# Side-chain changes in a minibinder against a bdelloid DUF4476 protein

The target is a DUF4476 domain-containing protein from Bdelloidea.

Target sequence: MQIAIGAAGEISASQVVQLLKFLSSDNDKLEMAKMAFGYVIDRDSYGSIVGAAFSSSSTKDILNEYINRHW

Starting binder sequence: MSPFEKKMDEISEVAEKNPAEAIRMLDALLETTTDSFQRLQIRAKLLNLKRDRDPEGYEETLKAIAGDFEAGEEVSRRASQ

Folding the sequences together gives this model.
């Protein structure tokens, strides 16, 4: 069996925050956050952890609505 | 600081004055990076640099990010067997 390297396919909400720091636009951050949600292991805390990376309350609301629809 | 983190910082400094060179450096780094999360970090930086410079490259990078997430999930699924 080949051993997985590094983040072995399991990604945490805090790792998503690290990815978002490379992005300067809340729109890009939102697209990344939506895409990552299907793959994270700590879905219960995703909205609160990742939402803190957004500048805009409207963007946080969009993310939370997405999370609720795709739980 | 890991060698990967040092390389990413170096590329960020290059990007301040020469974004096209930074993109080439990130593309080269991707060719030698196998770790799923490191690849995601590289592509996130590529996405940010291409956003206003290369609309087709930006869209390709988004698709590639989805692929990297899927590849990481497949490795995790196989490890759990």
């Amino acid at each position: 069996m080949q051993i997985a390297i590094g983040a072995a396919g399991e990604i945490s909400a805090s790792q998503v925050v690290q990815l978002l720091k490379f992005l300067s636009s809340d729109n890009d951050k939102l697209e990344m956050a939506k895409m990552a949600f299907g793959y994270v292991i700590d879905r219960d805390s995703y909205g609160s952890i990742v939402g803190a990376a957004f500048s805009s309350s409207s963007t946080k609301d969009i993310l939370n609505e997405y999370i609720n629809r795709h739980w | 600081m890991s060698p990967f983190e040092k390389k990413m910082d170096e590329i960020s400094e290059v990007a301040e004055k020469n974004p096209a060179e930074a993109i080439r450096m990130l593309d080269a780094l991707l060719e030698t990076t196998t770790d799923s999360f490191q690849r995601l970090q590289i592509r996130a930086k590529l996405l940010n640099l291409k956003r206003d410079r290369d609309p087709e490259g930006y869209e390709e990078t988004l698709k590639a990010i989805a692929g990297d997430f899927e590849a990481g999930e497949e490795v995790s699924r196989r490890a759990s067997q």

All structures and effects on binding are computed rather than measured, and may be mistaken.

Variant 1. The starting binder is the first reference, and Leu62Lys changes a residue in its helix 4 that only grazes target Met35. The change is predicted to improve binding. Lys62 forms a salt bridge with target Glu31, suggesting that a positive charge suits this acidic neighborhood better than an underused hydrophobic group. This variant becomes the reference.

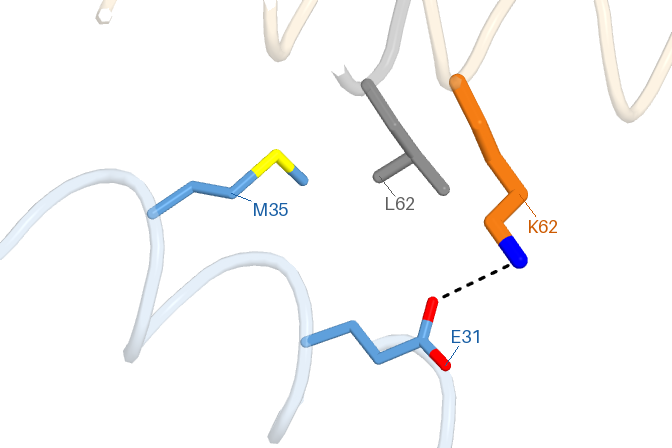
Leu62Lys beside target Glu31 and Met35, with the old side chain in gray, the new one in orange and target residues in blue. Dashes in these pictures mark polar contacts in a single prediction; only those that persist from model to model count as bonds in the text.

Variant 2. Ala44Thr in helix 3 is combined with Glu73Arg in helix 4. Ala44 touches target Phe22, and Glu73 lies against target Tyr39. Predicted affinity increases. Thr44 reaches target Leu19, Leu23 and Met32 as well as Phe22, while Arg73 stays against Tyr39, which gains a hydrogen bond from binder Glu70. Threonine may fill a hydrophobic hollow more fully, but the contributions of the two changes cannot be separated. Both pass into the new reference.

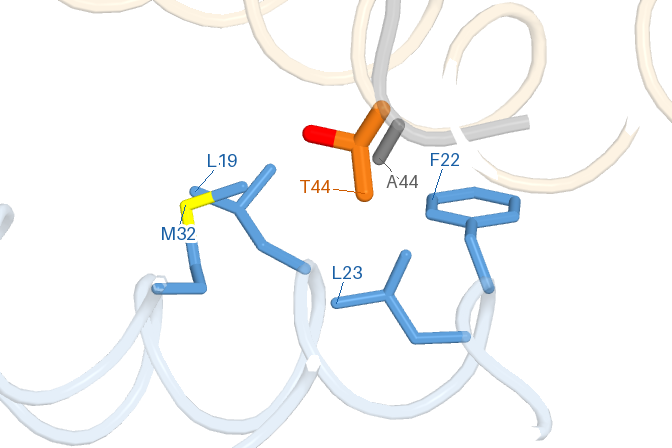
Ala44Thr with target Leu19, Phe22, Leu23 and Met32.

Variant 3. Asn48Met replaces a helix 3 residue that touches target Phe22 and Leu23 and hydrogen-bonds to the Phe22 backbone and to both backbone and side chain of target Ser24. The variant is predicted to bind more weakly and is set aside. Met48 retains only the Leu23 contact. The likely cost is the loss of hydrogen bonds, which a largely nonpolar side chain cannot replace.

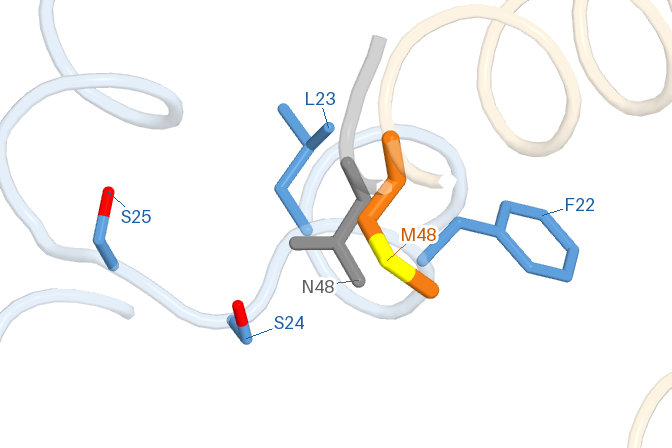
Asn48Met with target Phe22, Leu23, Ser24 and Ser25.

Variant 4. Asn48Lys puts a long, charged side chain in place of the same amide, the partner of target Phe22, Leu23 and Ser24. The predicted effect is negative, so Asn48 stays. Lys48 merely brushes Phe22 and Leu23. Although lysine can donate hydrogen bonds, it cannot accept them, and its amine probably lies too far out to engage the target loop at Ser24.

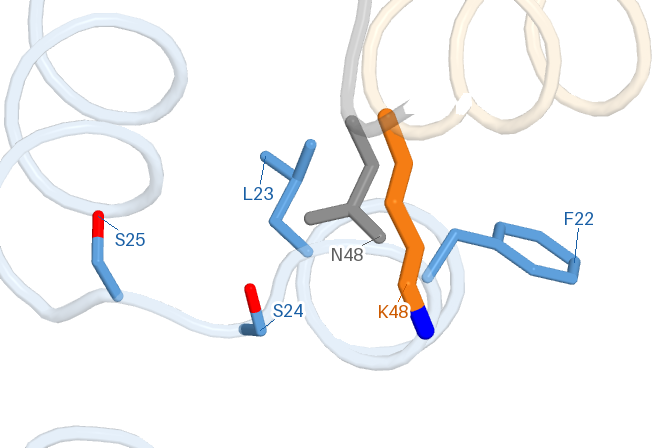
Asn48Lys with target Phe22, Leu23, Ser24 and Ser25.

Variant 5. Ala66Leu enlarges a helix 4 residue that rests against target Met35. Predicted affinity is essentially unchanged, and the reference stands. Leu66 touches target Tyr39 as well as Met35, while binder Asn48 loses its hydrogen bond to the target Phe22 backbone. The added hydrophobic contact may be worth little, or may be offset by that loss.

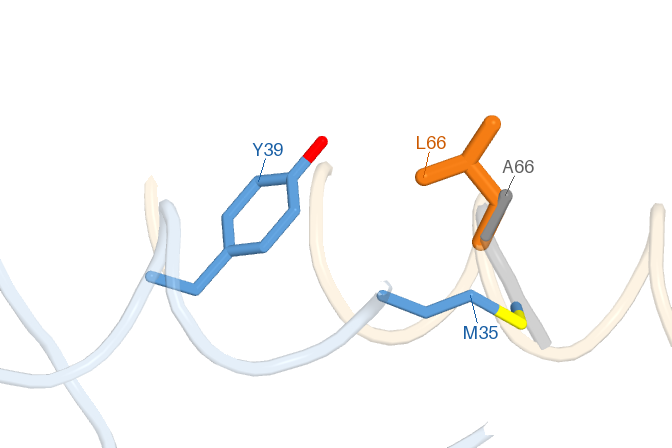
Ala66Leu beside target Met35 and Tyr39.

Variant 6. Met8His in helix 1 accompanies Phe69Val in helix 4. Met8 touches target Phe22, whereas Phe69 lies among target Ile11, Met32, Met35, Ala36 and Tyr39. The pair is predicted to impair binding severely and is dropped. His8 still meets Phe22, but Val69 reaches only Tyr39. Removing the large ring from its hydrophobic pocket is a plausible cause, though a cost from His8 cannot be excluded.

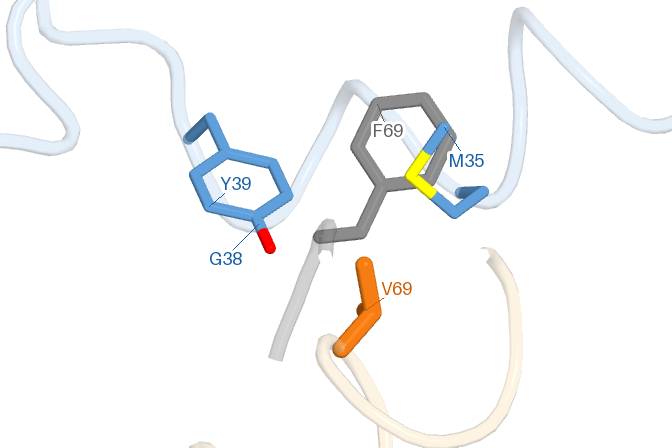
Phe69Val with target Met35, Gly38 and Tyr39, the old binder overlaid on the new pose.

Variant 7. Lys62Arg exchanges the helix 4 lysine, salt-bridged to target Glu31, for another basic residue. The predicted effect is neutral, and Lys62 is retained. Arg62 makes no salt bridge and only skims target Met35. Since this costs nothing evident, a positive charge in the vicinity of Glu31 may matter more than a particular ion pair.

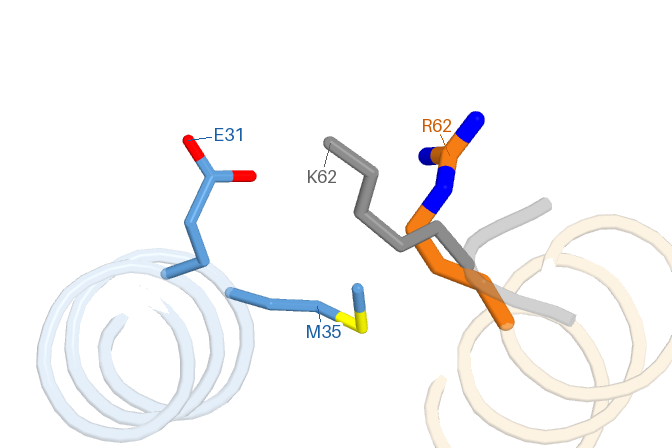
Lys62Arg beside target Glu31 and Met35.

Variant 8. Thr44Tyr places an aromatic ring where the helix 3 threonine meets target Leu19, Phe22, Leu23 and Met32. The variant is predicted to bind about as tightly as the reference, which keeps Thr44. Tyr44 touches the same residues. Target Met32 gains contact with binder Leu47 and Lys62 but loses it with Phe69, so the site appears to accommodate the bulk by redistributing contacts.

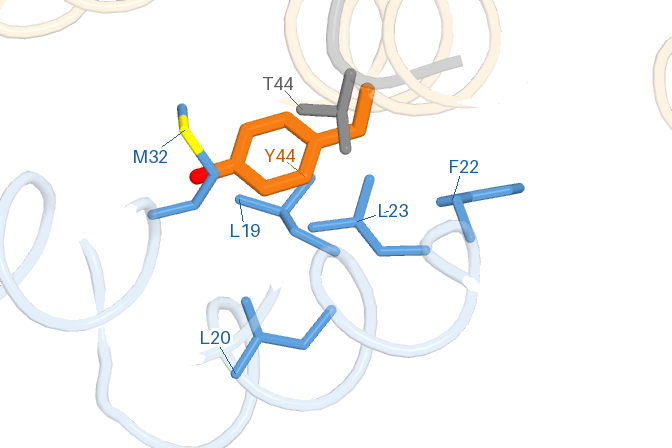
Thr44Tyr with target Leu19, Leu20, Phe22, Leu23 and Met32.

Variant 9. Leu47Phe in helix 3 is paired with Gly72Ser in helix 4. Leu47 has only marginal contact with target Leu23, as does Gly72 with the target loop from Ala8 to Glu10. Predicted affinity decreases, and neither change is kept. Phe47 lies against target Leu23 and Asp28, and Ser72 against target Ile11. Binder Val75 leaves Ala8, and binder Ser76 loses a hydrogen bond to Glu10. Either a ring crowding the charged Asp28 or a disturbed fit to the loop could be responsible.

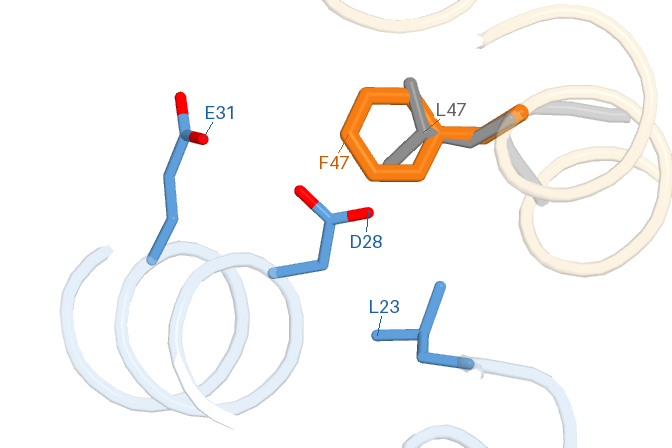
Leu47Phe with target Leu23, Asp28 and Glu31.

Variant 10. Gly72Ser is now made alone, at the glycine that skirts target Ala8, Gly9 and Glu10. Predicted binding holds level, and the reference is unchanged. Ser72 touches Gly9 and hydrogen-bonds to its backbone, perhaps only replacing a bond to water. This points to Leu47Phe, alone or in combination with the serine, as the liability in variant 9.

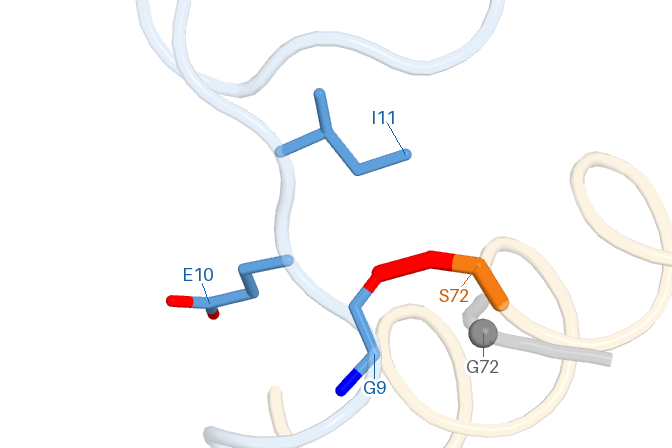
Gly72Ser beside target Gly9, Glu10 and Ile11.

Variant 11. Arg73Trp replaces the helix 4 arginine that leans on target Tyr39. There is no appreciable change in predicted affinity, so Arg73 remains. Trp73 spreads over target Gly9, Glu10, Ile11 and Tyr39, and the binder shifts on the target. The hydrogen bonds from binder Glu70 to Tyr39 and from binder Ser76 to Glu10 disappear, so the broader contact probably comes at the expense of its neighbors.

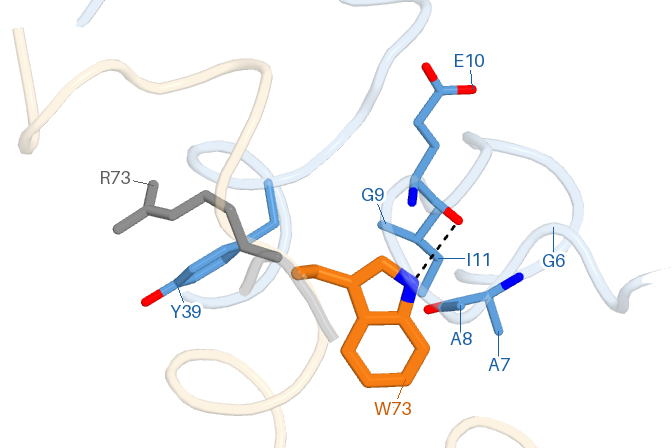
Arg73Trp with target Gly6 through Ile11 and Tyr39.

Variant 12. Asn48His and Arg51Met alter adjacent turns of helix 3. Asn48 hydrogen-bonds to target Phe22 and Ser24, and Arg51 forms a salt bridge with target Asp28. Together the changes are predicted to impair binding, and they are discarded. His48 keeps only a contact with Phe22, while Met51 scarcely reaches Ser24 and Asp28. The loss of polar pairing is the likely reason, although each change's share is unknown.

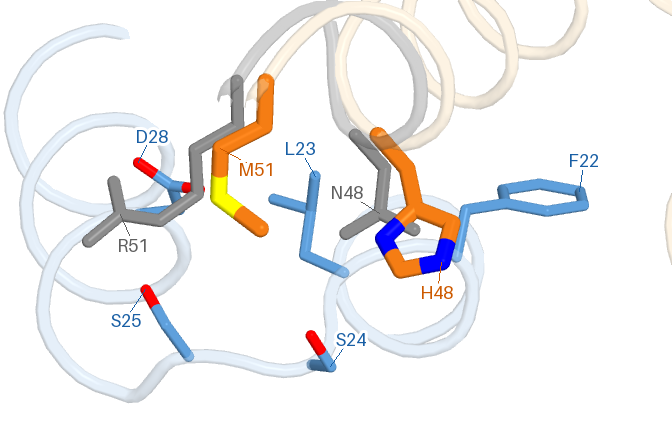
Asn48His and Arg51Met with target Phe22 through Ser25 and Asp28.

Variant 13. Ser76Ala removes a hydroxyl near the end of helix 4. Ser76 touches and hydrogen-bonds to target Glu10, and its backbone bonds to that of target Ala8. The variant is predicted to bind more tightly. Ala76 gives up those bonds and sits against target Gly9 and Glu10, while binder Val75 gains contact with Gly9. A snugger fit to the loop and alanine's preference for helices may both help. The reference now includes Ala76.

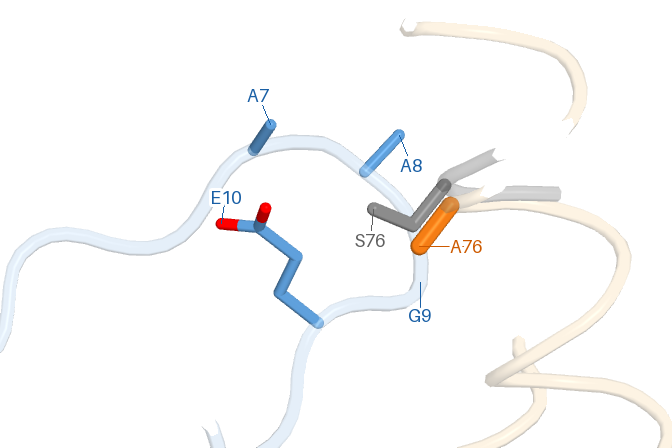
Ser76Ala beside target Ala7, Ala8, Gly9 and Glu10.

Variant 14. Phe69Pro replaces the helix 4 ring that, in this reference, is surrounded by target Leu19, Met32, Met35, Ala36 and Tyr39. Predicted affinity decreases sharply, and Phe69 is kept. Pro69 has no lasting contact with the target, the binder shifts, and its Glu70 and Arg73 lose interactions with Tyr39. Proline probably both empties the pocket and distorts the helix, since it lacks the backbone amide hydrogen used in helical bonding.

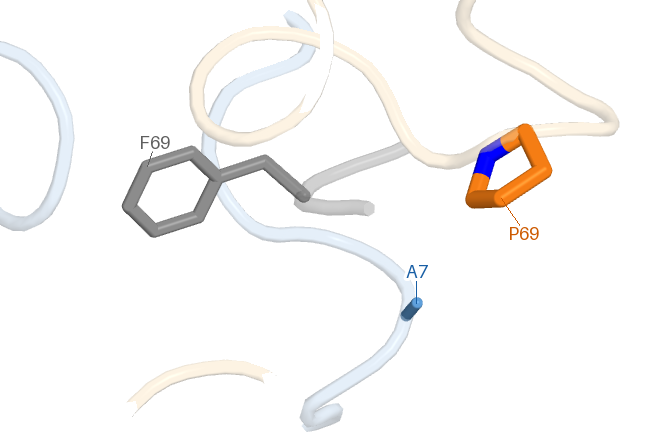
Phe69Pro with target Ala7, the old binder overlaid on the new pose.

Variant 15. Arg51Lys is made together with Phe69Ile. Arg51 touches target Ser25 and pairs with target Asp28, while Phe69 occupies the hydrophobic pocket just described. The predicted effect is strongly negative, and the reference stands. Lys51 preserves the salt bridge and hydrogen-bonds to Ser25, though binder Tyr58 no longer nestles against Asp28. Ile69 reaches only target Met35 and Tyr39. Neither change is isolated, but the result fits the idea that a smaller, branched side chain underfills the pocket.

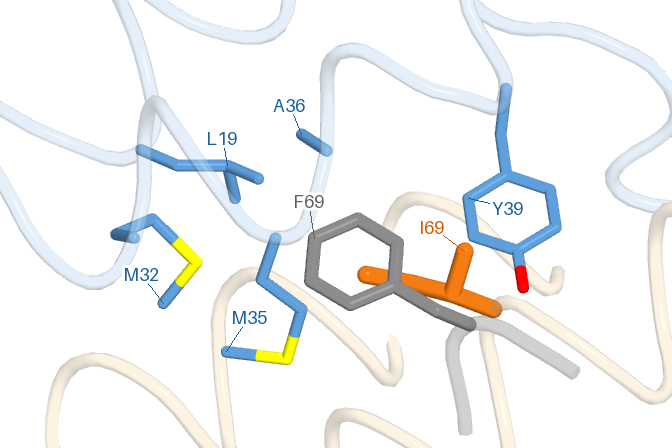
Phe69Ile with target Leu19, Met32, Met35, Ala36 and Tyr39.

Variant 16. Asn48Glu substitutes an acid for the amide bonded to target Phe22 and Ser24. Predicted affinity stays about the same, and the change is not adopted. Glu48 maintains hydrogen bonds to the backbone and side chain of Ser24, which may explain why it is tolerated where methionine and lysine are not. It also lies near the like charge of target Asp28, and binder Arg51 trades its salt bridge with Asp28 for a hydrogen bond to Ser24.

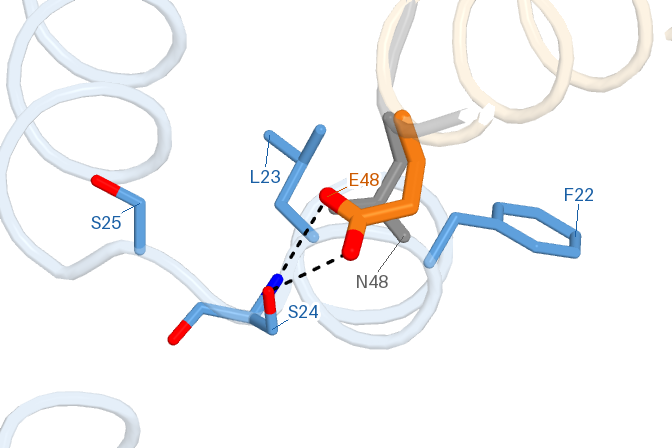
Asn48Glu with target Phe22, Leu23, Ser24 and Ser25.

Variant 17. Gln41Ile puts a nonpolar residue in helix 3 where glutamine touches target Leu19 and Phe22. The predicted effect is negligible, so Gln41 stays. Ile41 keeps Phe22 but exchanges Leu19 for target Ile3. Binder Glu5 engages target Gln2 and Ile3, while binder Phe37 parts from target Gln18. The gains near the target's amino terminus seem only to balance the losses along its helix.

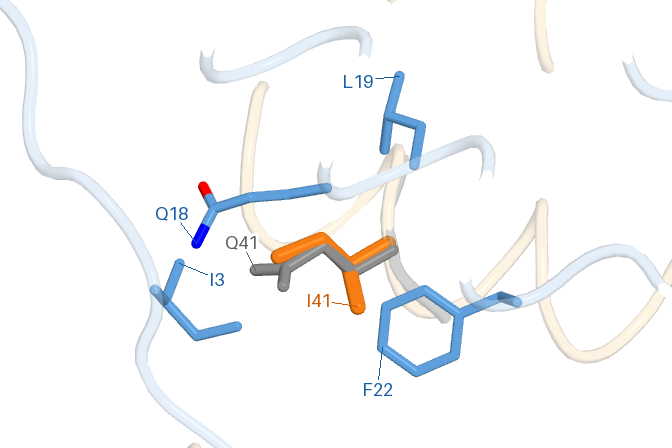
Gln41Ile with target Ile3, Gln18, Leu19 and Phe22.

Variant 18. Lys45Ile in helix 3 is combined with Lys62Tyr in helix 4. Lys45 lies against target Phe22, and Lys62 pairs with target Glu31. This variant is predicted to bind more weakly and is not carried forward. Ile45 still touches Phe22, although binder Met8 no longer does, and Tyr62 rests on target Met35. Losing the positive charge near Glu31 would be consistent with variants 1 and 7, but Ile45 may also contribute.

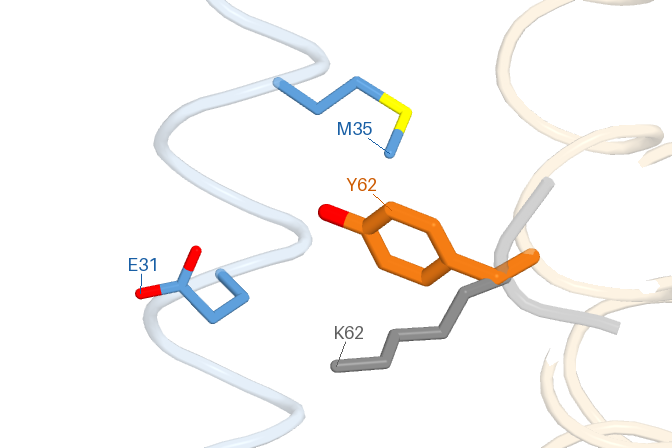
Lys62Tyr beside target Glu31 and Met35.

Variant 19. Gln41Glu and Leu47Lys introduce charges into helix 3, where Gln41 touches target Leu19 and Phe22 and Leu47 lies at the fringe of target Leu23. The pair is predicted to impair binding greatly, and the reference is retained. No reliable arrangement of the complex emerges, so contacts cannot explain the result. One possibility is the cost of stripping water from charged groups beside a hydrophobic surface.

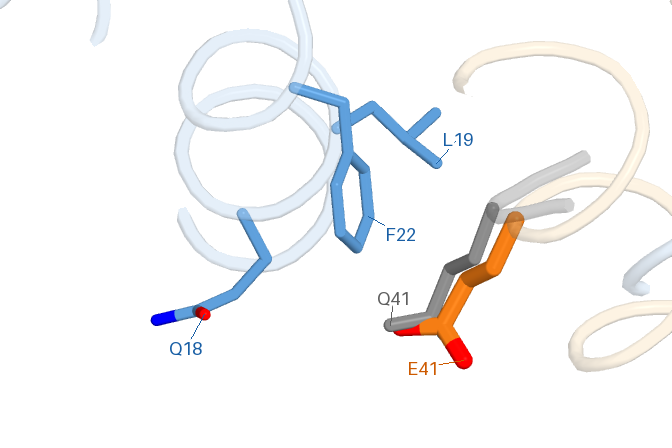
Gln41Glu with target Gln18, Leu19 and Phe22.

The best design overall is variant 13, which carries Ala44Thr, Leu62Lys, Glu73Arg and Ser76Ala. It is predicted to bind far more tightly than the starting binder, and its interface is modelled with confidence.

Final binder sequence: MSPFEKKMDEISEVAEKNPAEAIRMLDALLETTTDSFQRLQIRTKLLNLKRDRDPEGYEETKKAIAGDFEAGREVARRASQ

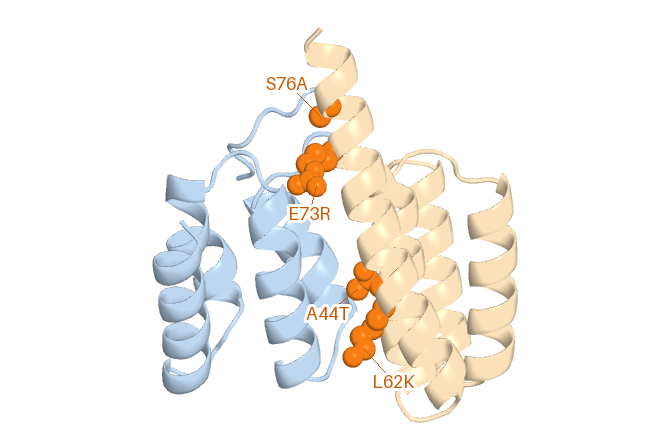
The final complex, with the target in pale blue, the binder in pale orange and the side chains that differ from the start as orange spheres.

Against this target, the predictions favor a binder whose helices 3 and 4 cover the hydrophobic surface formed by target Leu19, Phe22, Leu23, Met32, Met35 and Tyr39. The clearest preference is for phenylalanine at binder position 69, as every variant lacking it fares far worse. Binder Phe37, Leu40, Gln41 and Lys45 cover the region around target Leu19 and Phe22, and position 44 accepts threonine or tyrosine, either of which also reaches target Leu23 and Met32.

Around this core, the predictions favor a side chain at binder position 48 that hydrogen-bonds to target Ser24, a positive charge at 62 near target Glu31, and alanine over serine at 76. Binder Arg51 and Tyr58 engage target Asp28, although the salt bridge there appears replaceable. The predictions disfavor proline or smaller branched residues at 69, methionine or lysine at 48, the combination of Glu41 and Lys47, and probably phenylalanine at 47. Extra bulk at binder positions 66, 72 or 73 adds contact without a predicted gain in affinity.